The target is the DNA gyrase inhibitor of Cronobacter turicensis. The site combines one face of a helix with neighbouring strands and loops, and the design set against it is a 72-residue, three-helix minibinder.

Target sequence: MDYTIEHVLTRKIAGFHLVGPWEKTVPQGFEQLTLWVDNFHIQPQAWLAVYYDNPQQVAPEKLRADTVVEVPADFTLPENSVGVILTDLPGGQYAVARARVENHDFGTPWLAFFTRLHQDVRYQMAARPCFEIYLNDGKRDGYWEIDMYIPVQTSGE

Starting binder: RKFSKEEKENILRIAREALREVYGDDDDDDDDDDEIIRKALEILKDILDEGFAGMPMQFIIDLYEKLEEMLQ

Co-folded model of the target and the binder:
Amino acid sequence: MDYTIEHVLTRKIAGFHLVGPWEKTVPQGFEQLTLWVDNFHIQPQAWLAVYYDNPQQVAPEKLRADTVVEVPADFTLPENSVGVILTDLPGGQYAVARARVENHDFGTPWLAFFTRLHQDVRYQMAARPCFEIYLNDGKRDGYWEIDMYIPVQTSGE
Amino acid sequence: RKFSKEEKENILRIAREALREVYGDDDDDDDDDDEIIRKALEILKDILDEGFAGMPMQFIIDLYEKLEEMLQ
């Protein structure tokens, strides 16, 4: 799997913060997000999932994630956006890889990316969340294309 | 826990993909299933020890456990 090292800008994100087992909360979070986007006529610049916890260290009931859309930096929430967060997704240095996801297998591309990046002695993982950007609607198209983001720092810093 | 033949084939397919990222296409063609599993477990352990956050890490945890069970 090929990847690039990119300096990305901080993104303004809006959507839902989720606490609980990700296999349950993340699909429900995208359902809530879709409803809010449609009802309030939001114009998403991107659709993202952001993951804040290591499942080896955090109990399933406490796992944190965001299901969000990217919005303009000057965006304000519409009135009555109940339960919607508006926050920043930190910019900085990231390893970035694009993958095609077949059969809902998001895990295999991420495994390939982690494996390849782990061999790259120039970089170490930084203490920011990993995230993915969805480039299409997989339900409509029969496959997903995604950009995967792993926060990195130059080794020895 | 026991895996069906199809589940084992799919788990091994994913393990072979991880080996190809590390060793290239030529290394995994000569290995038996147990050797593929042991090599994949080493790769997965190194990734898990880095402590990445996210849903993909849950997939890697689940895959590691399945591979351990297949050696028993």

Nothing here is measured: both the structures and the binding outcomes are computed predictions. Each trial modifies the template, meaning the best design so far, and is compared with it.

Trial 1 is V22L+A53K. In binder helix 1, the backbone of V22 hydrogen-bonds to target Q119, while A53, in the loop between helices 2 and 3, rests against target D53. When you put both changes into the binder, predicted affinity holds about level. L22 lies against target Q119, and K53 reaches target Y52, D53 and the A127 backbone. The extra contacts bring no net benefit, so the template stays.

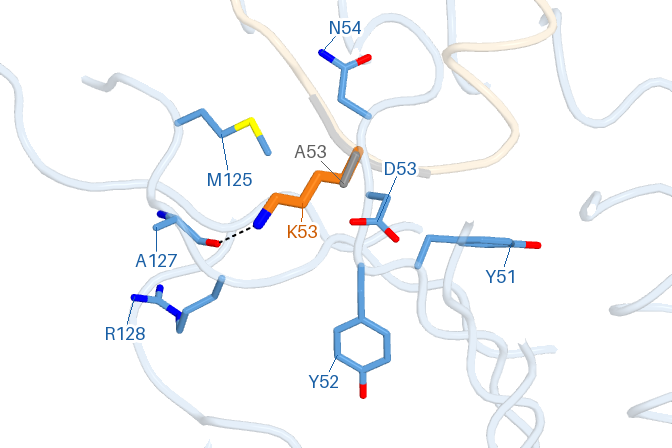
A53K near target Y52, D53 and A127, with the old side chain gray, the new one orange and target residues blue. The close-ups each come from a single predicted structure, whose polar contacts are dashed; only those that persist from model to model count as bonds in the text.

Trial 2 is F59E, in binder helix 3, where the phenylalanine covers target G107, T108 and L111. After this change, predicted affinity is far lower, and the binder cannot be placed reliably. The likely trouble is replacing a nonpolar ring with a charge that is costly to bury.

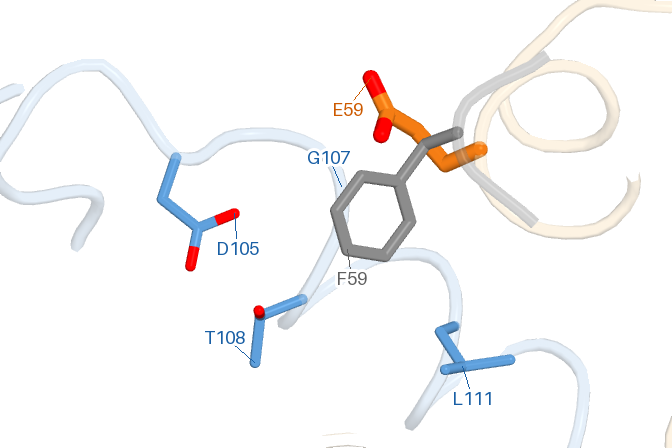
F59E beside target D105, G107, T108 and L111.

Trial 3 is E21F+I61Y. E21, in helix 1, hydrogen-bonds to the backbone of target M1 and touches target A112 and T115. I61, in helix 3, meets target P55 and Q56. Computed affinity for this pair is severely compromised. No dependable bound structure emerges, so the lost hydrogen bond and crowding by either ring all remain possible causes.

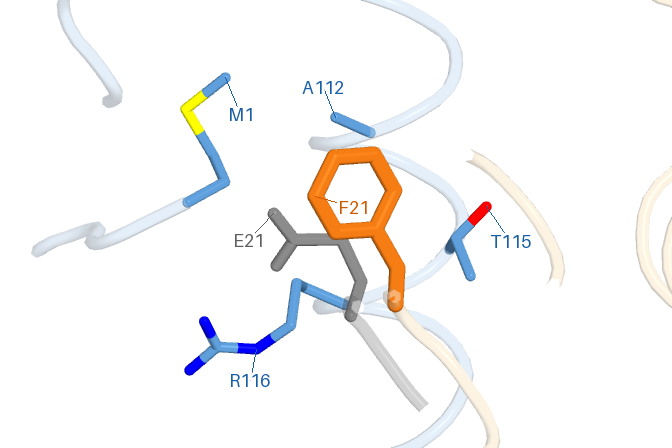
E21F among target M1, A112, T115 and R116.

Trial 4 is E50Y+P56M. E50, at the end of helix 2, hydrogen-bonds to target H118, and the binder's loop residue P56 sits on target W110 and F114. Once both are introduced, the design becomes a tighter binder in the prediction, and it is the new template. Y50 spans target H118 and M125 and hydrogen-bonds to the latter's backbone, while M56 keeps the proline's partners. The tyrosine's reach to the strand may help, but this pair cannot separate the contributions.

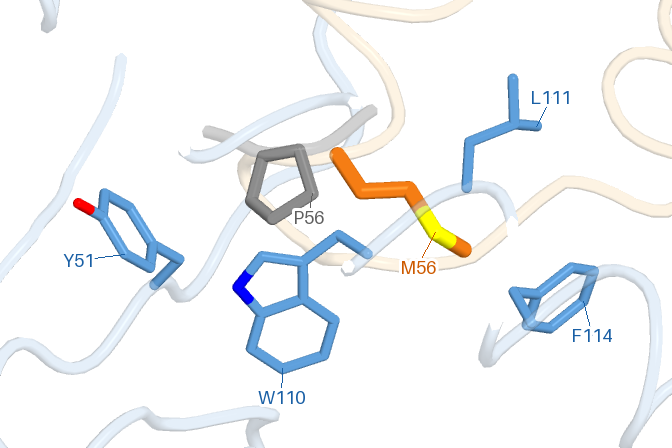
P56M next to target Y51, W110, L111 and F114.

Trial 5, Y50S, removes that ring from target H118 and M125. The modelled effect is a looser hold. S50 only grazes target F114 and H118, and the backbone hydrogen bond is gone. This isolates position 50: a hydroxyl apparently is not enough without the ring to position it and supply packing. Y50 stays.

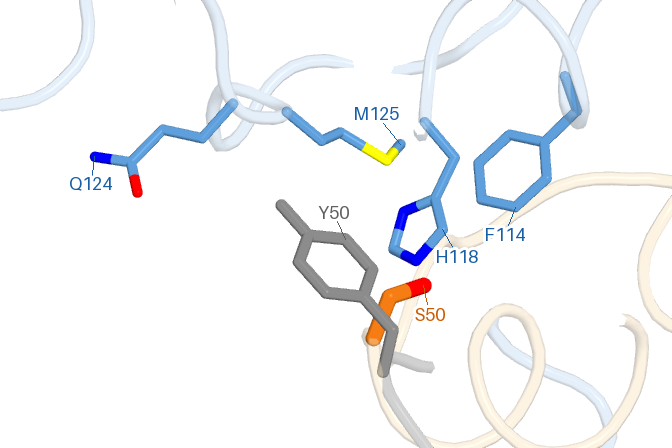
Y50S with target F114, H118, Q124 and M125.

Trial 6 is M55N+M56W, both in the binder's loop. M55 touches target W22 and Y51, and M56 touches target W110 and F114. With these changes, the binder is predicted to bind about as tightly, and the template stands. N55 meets target Y51, W110 and C130. W56 lies against target F106, G107 and W110 and hydrogen-bonds to target E132. Losses elsewhere, including Y50's packing against target M125, may cancel the gains.

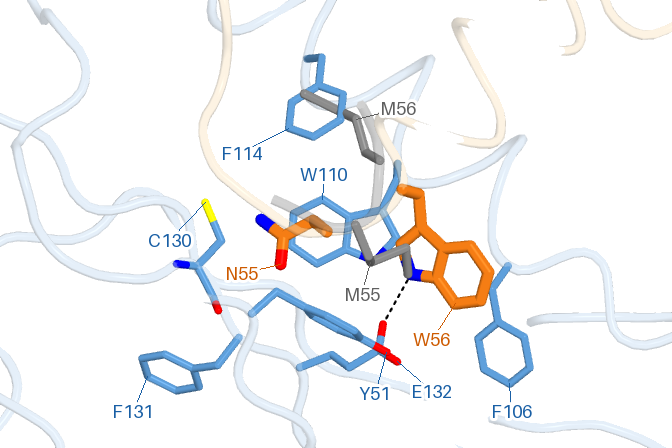
M55N+M56W among target Y51, F106, W110, C130 and E132.

Trial 7 is M55V+I60F. M55 again starts on target W22 and Y51, and I60, in helix 3, leans on target L111. When you make these changes, predicted affinity falls sharply. V55 contacts target Y51 and W110, and F60 contacts target W110, L111 and F114, but binder Y50, M56 and F59 each lose a partner. Perhaps the larger ring or the branched valine displaces its neighbours.

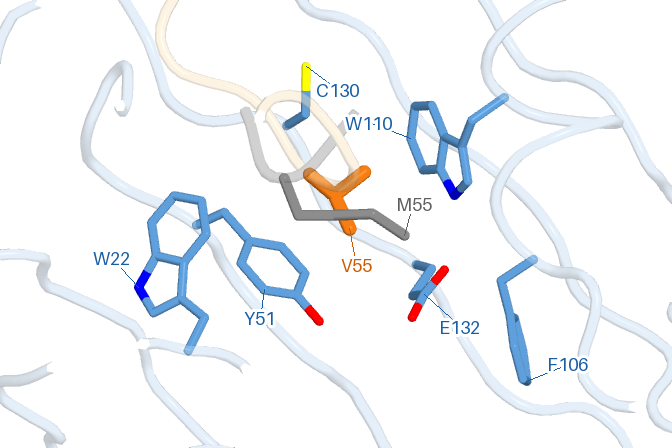
M55V near target W22, Y51, W110 and C130.

Trial 8 is V22T+M56I. In this template V22 only brushes target T115 and Q119, while M56 rests on target W110 and F114. After the pair, computed affinity is lower. T22 hydrogen-bonds to target Q119, and I56 adds target G107 and L111. However, Y50 lets go of target M125, and binder D62 approaches the similarly charged target E23. Those indirect costs could outweigh the local gains.

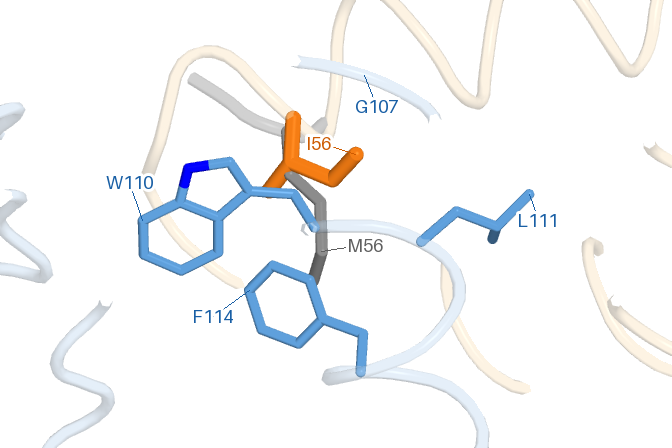
M56I against target G107, W110, L111 and F114.

Trial 9, F59Y, adds a hydroxyl to the ring covering target G107, T108 and L111. Expected affinity is badly compromised. Y59 keeps those partners and even hydrogen-bonds to target T108, but E21 loses a salt bridge to target R116, and M56 leaves target F114. Taken with F59E, this suggests that the patch tolerates polar groups poorly.

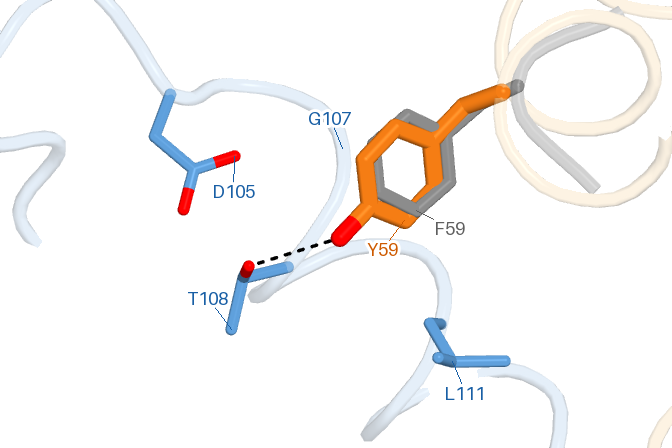
F59Y alongside target D105, G107, T108 and L111.

Trial 10 is G51Q+A53H, in the binder's loop, where G51 skims target N54 and Q56 and A53 touches target D53. Once they are introduced, the design becomes a much weaker binder by prediction. Q51 hydrogen-bonds to target Q57, and H53 contacts target D53, N54 and M125, while Y50 loses its hold on that methionine. Histidine may compete with the tyrosine, or the loop may need glycine's flexibility.

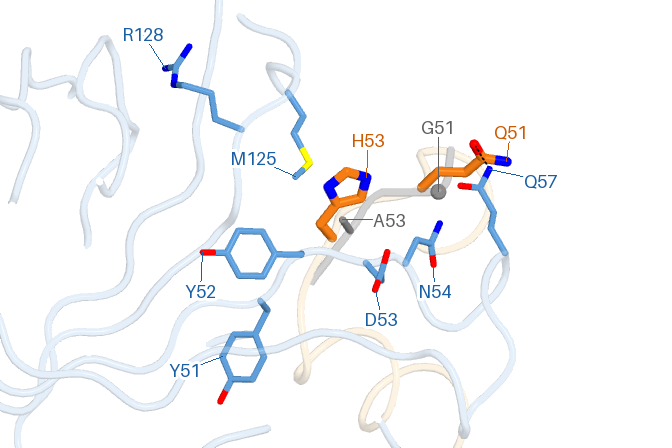
G51Q+A53H near target D53, N54, Q57 and M125.

Trial 11 is A53N alone, replacing the same alanine beside target D53. The predicted effect is a tighter hold, and N53 joins the template. It lies against target Y52 and D53 and hydrogen-bonds to the backbone of target N54, while binder F52 gains target H118 and I150. A compact amide plausibly suits this polar loop and helps seat the adjacent ring.

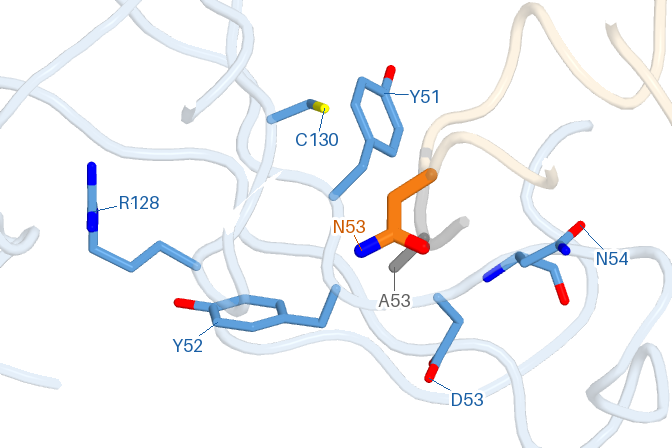
A53N beside target Y52, D53 and N54.

Trial 12 is E17V+M55P. E17, in helix 1, scarcely reaches target T108, and M55 now contacts target W22, V26 and Y51. With this pair, the binder is predicted to bind more tightly, so both enter the template. V17 settles on target T108 and A112, and binder P55 on target Y51 and W110. N53 shifts from target D53 to M125, so its earlier contacts may not be essential. Valine probably adds nonpolar packing and proline may stiffen the loop, though neither is tested alone.

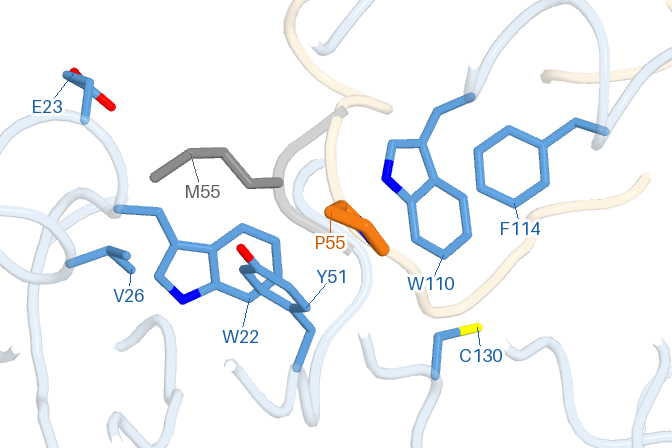
M55P among target W22, V26, Y51 and W110.

Trial 13 is M56P+F59E. M56 currently lies on target F106, G107 and W110, and F59 on target G107, T108 and L111. After both changes, modelled affinity is far lower. P56 retains only target W110. E59 hydrogen-bonds to the backbone of target G107 but abandons target T108 and L111 and sits near the negative target D105. Repulsion and lost packing would fit trial 2, leaving the proline's share unknown.

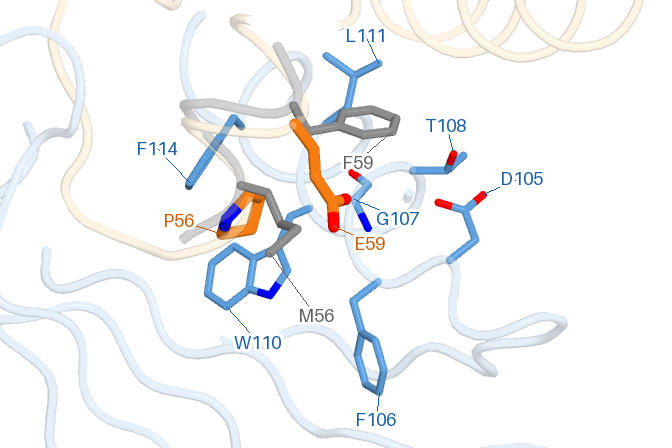
M56P+F59E with target D105, F106, G107, W110 and L111.

Trial 14 is N53G+P55A. Binder N53 touches target M125, and binder P55 touches target Y51 and W110. Predicted affinity for the pair is compromised, and the template stays. G53 makes only glancing contacts, A55 meets target W22 and Y51, and F59 slips off target L111. Both changes free the backbone, so a floppier loop is a reasonable guess.

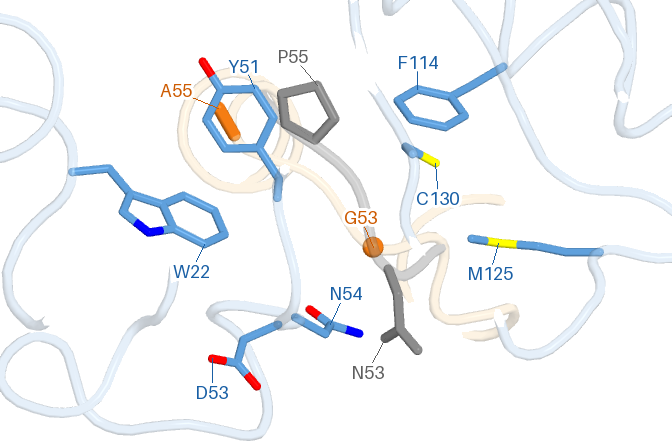
N53G+P55A near target W22, Y51, D53 and M125.

The best design is the template from trial 12, carrying E17V+E50Y+A53N+M55P+P56M. It is predicted to bind far better than the starting binder, and its interface is modelled with confidence.

Final binder: RKFSKEEKENILRIARVALREVYGDDDDDDDDDDEIIRKALEILKDILDYGFNGPMMQFIIDLYEKLEEMLQ

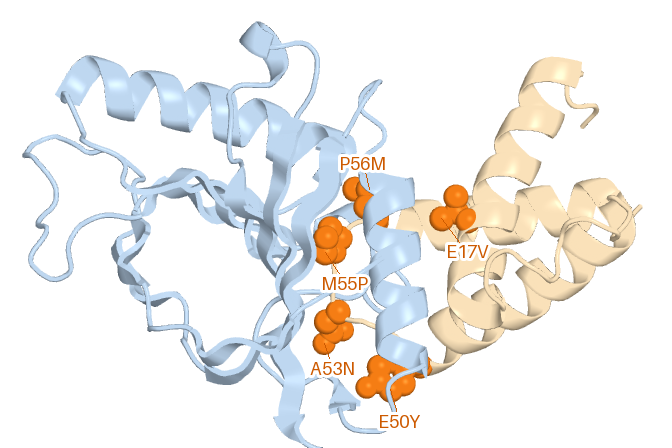
The whole final complex, with the target pale blue, the binder pale orange and side chains that differ from the start as orange spheres.

The predictions favor a largely nonpolar binder face, with F52, M56, F59 and I60 covering the target helix around W110, L111 and F114. The clearest preferences come from single changes in the binder: phenylalanine at 59, tyrosine at 50 to bridge target H118 and M125, and asparagine at 53. Valine at 17, proline at 55 and methionine at 56 are favored too, but only as members of pairs. Binder E21, which pairs with target R116, is worth keeping along with G51, I60 and I61, although their replacements also come only in pairs.

Avoid a charge or hydroxyl at binder position 59 and a short side chain at 50, and be wary of larger rings at 60 and 61 or of trimming 53 and 55 together. A new hydrogen bond is not enough to justify a change, since several designs gain one while disturbing Y50 or replacing F59 and are predicted to bind more weakly.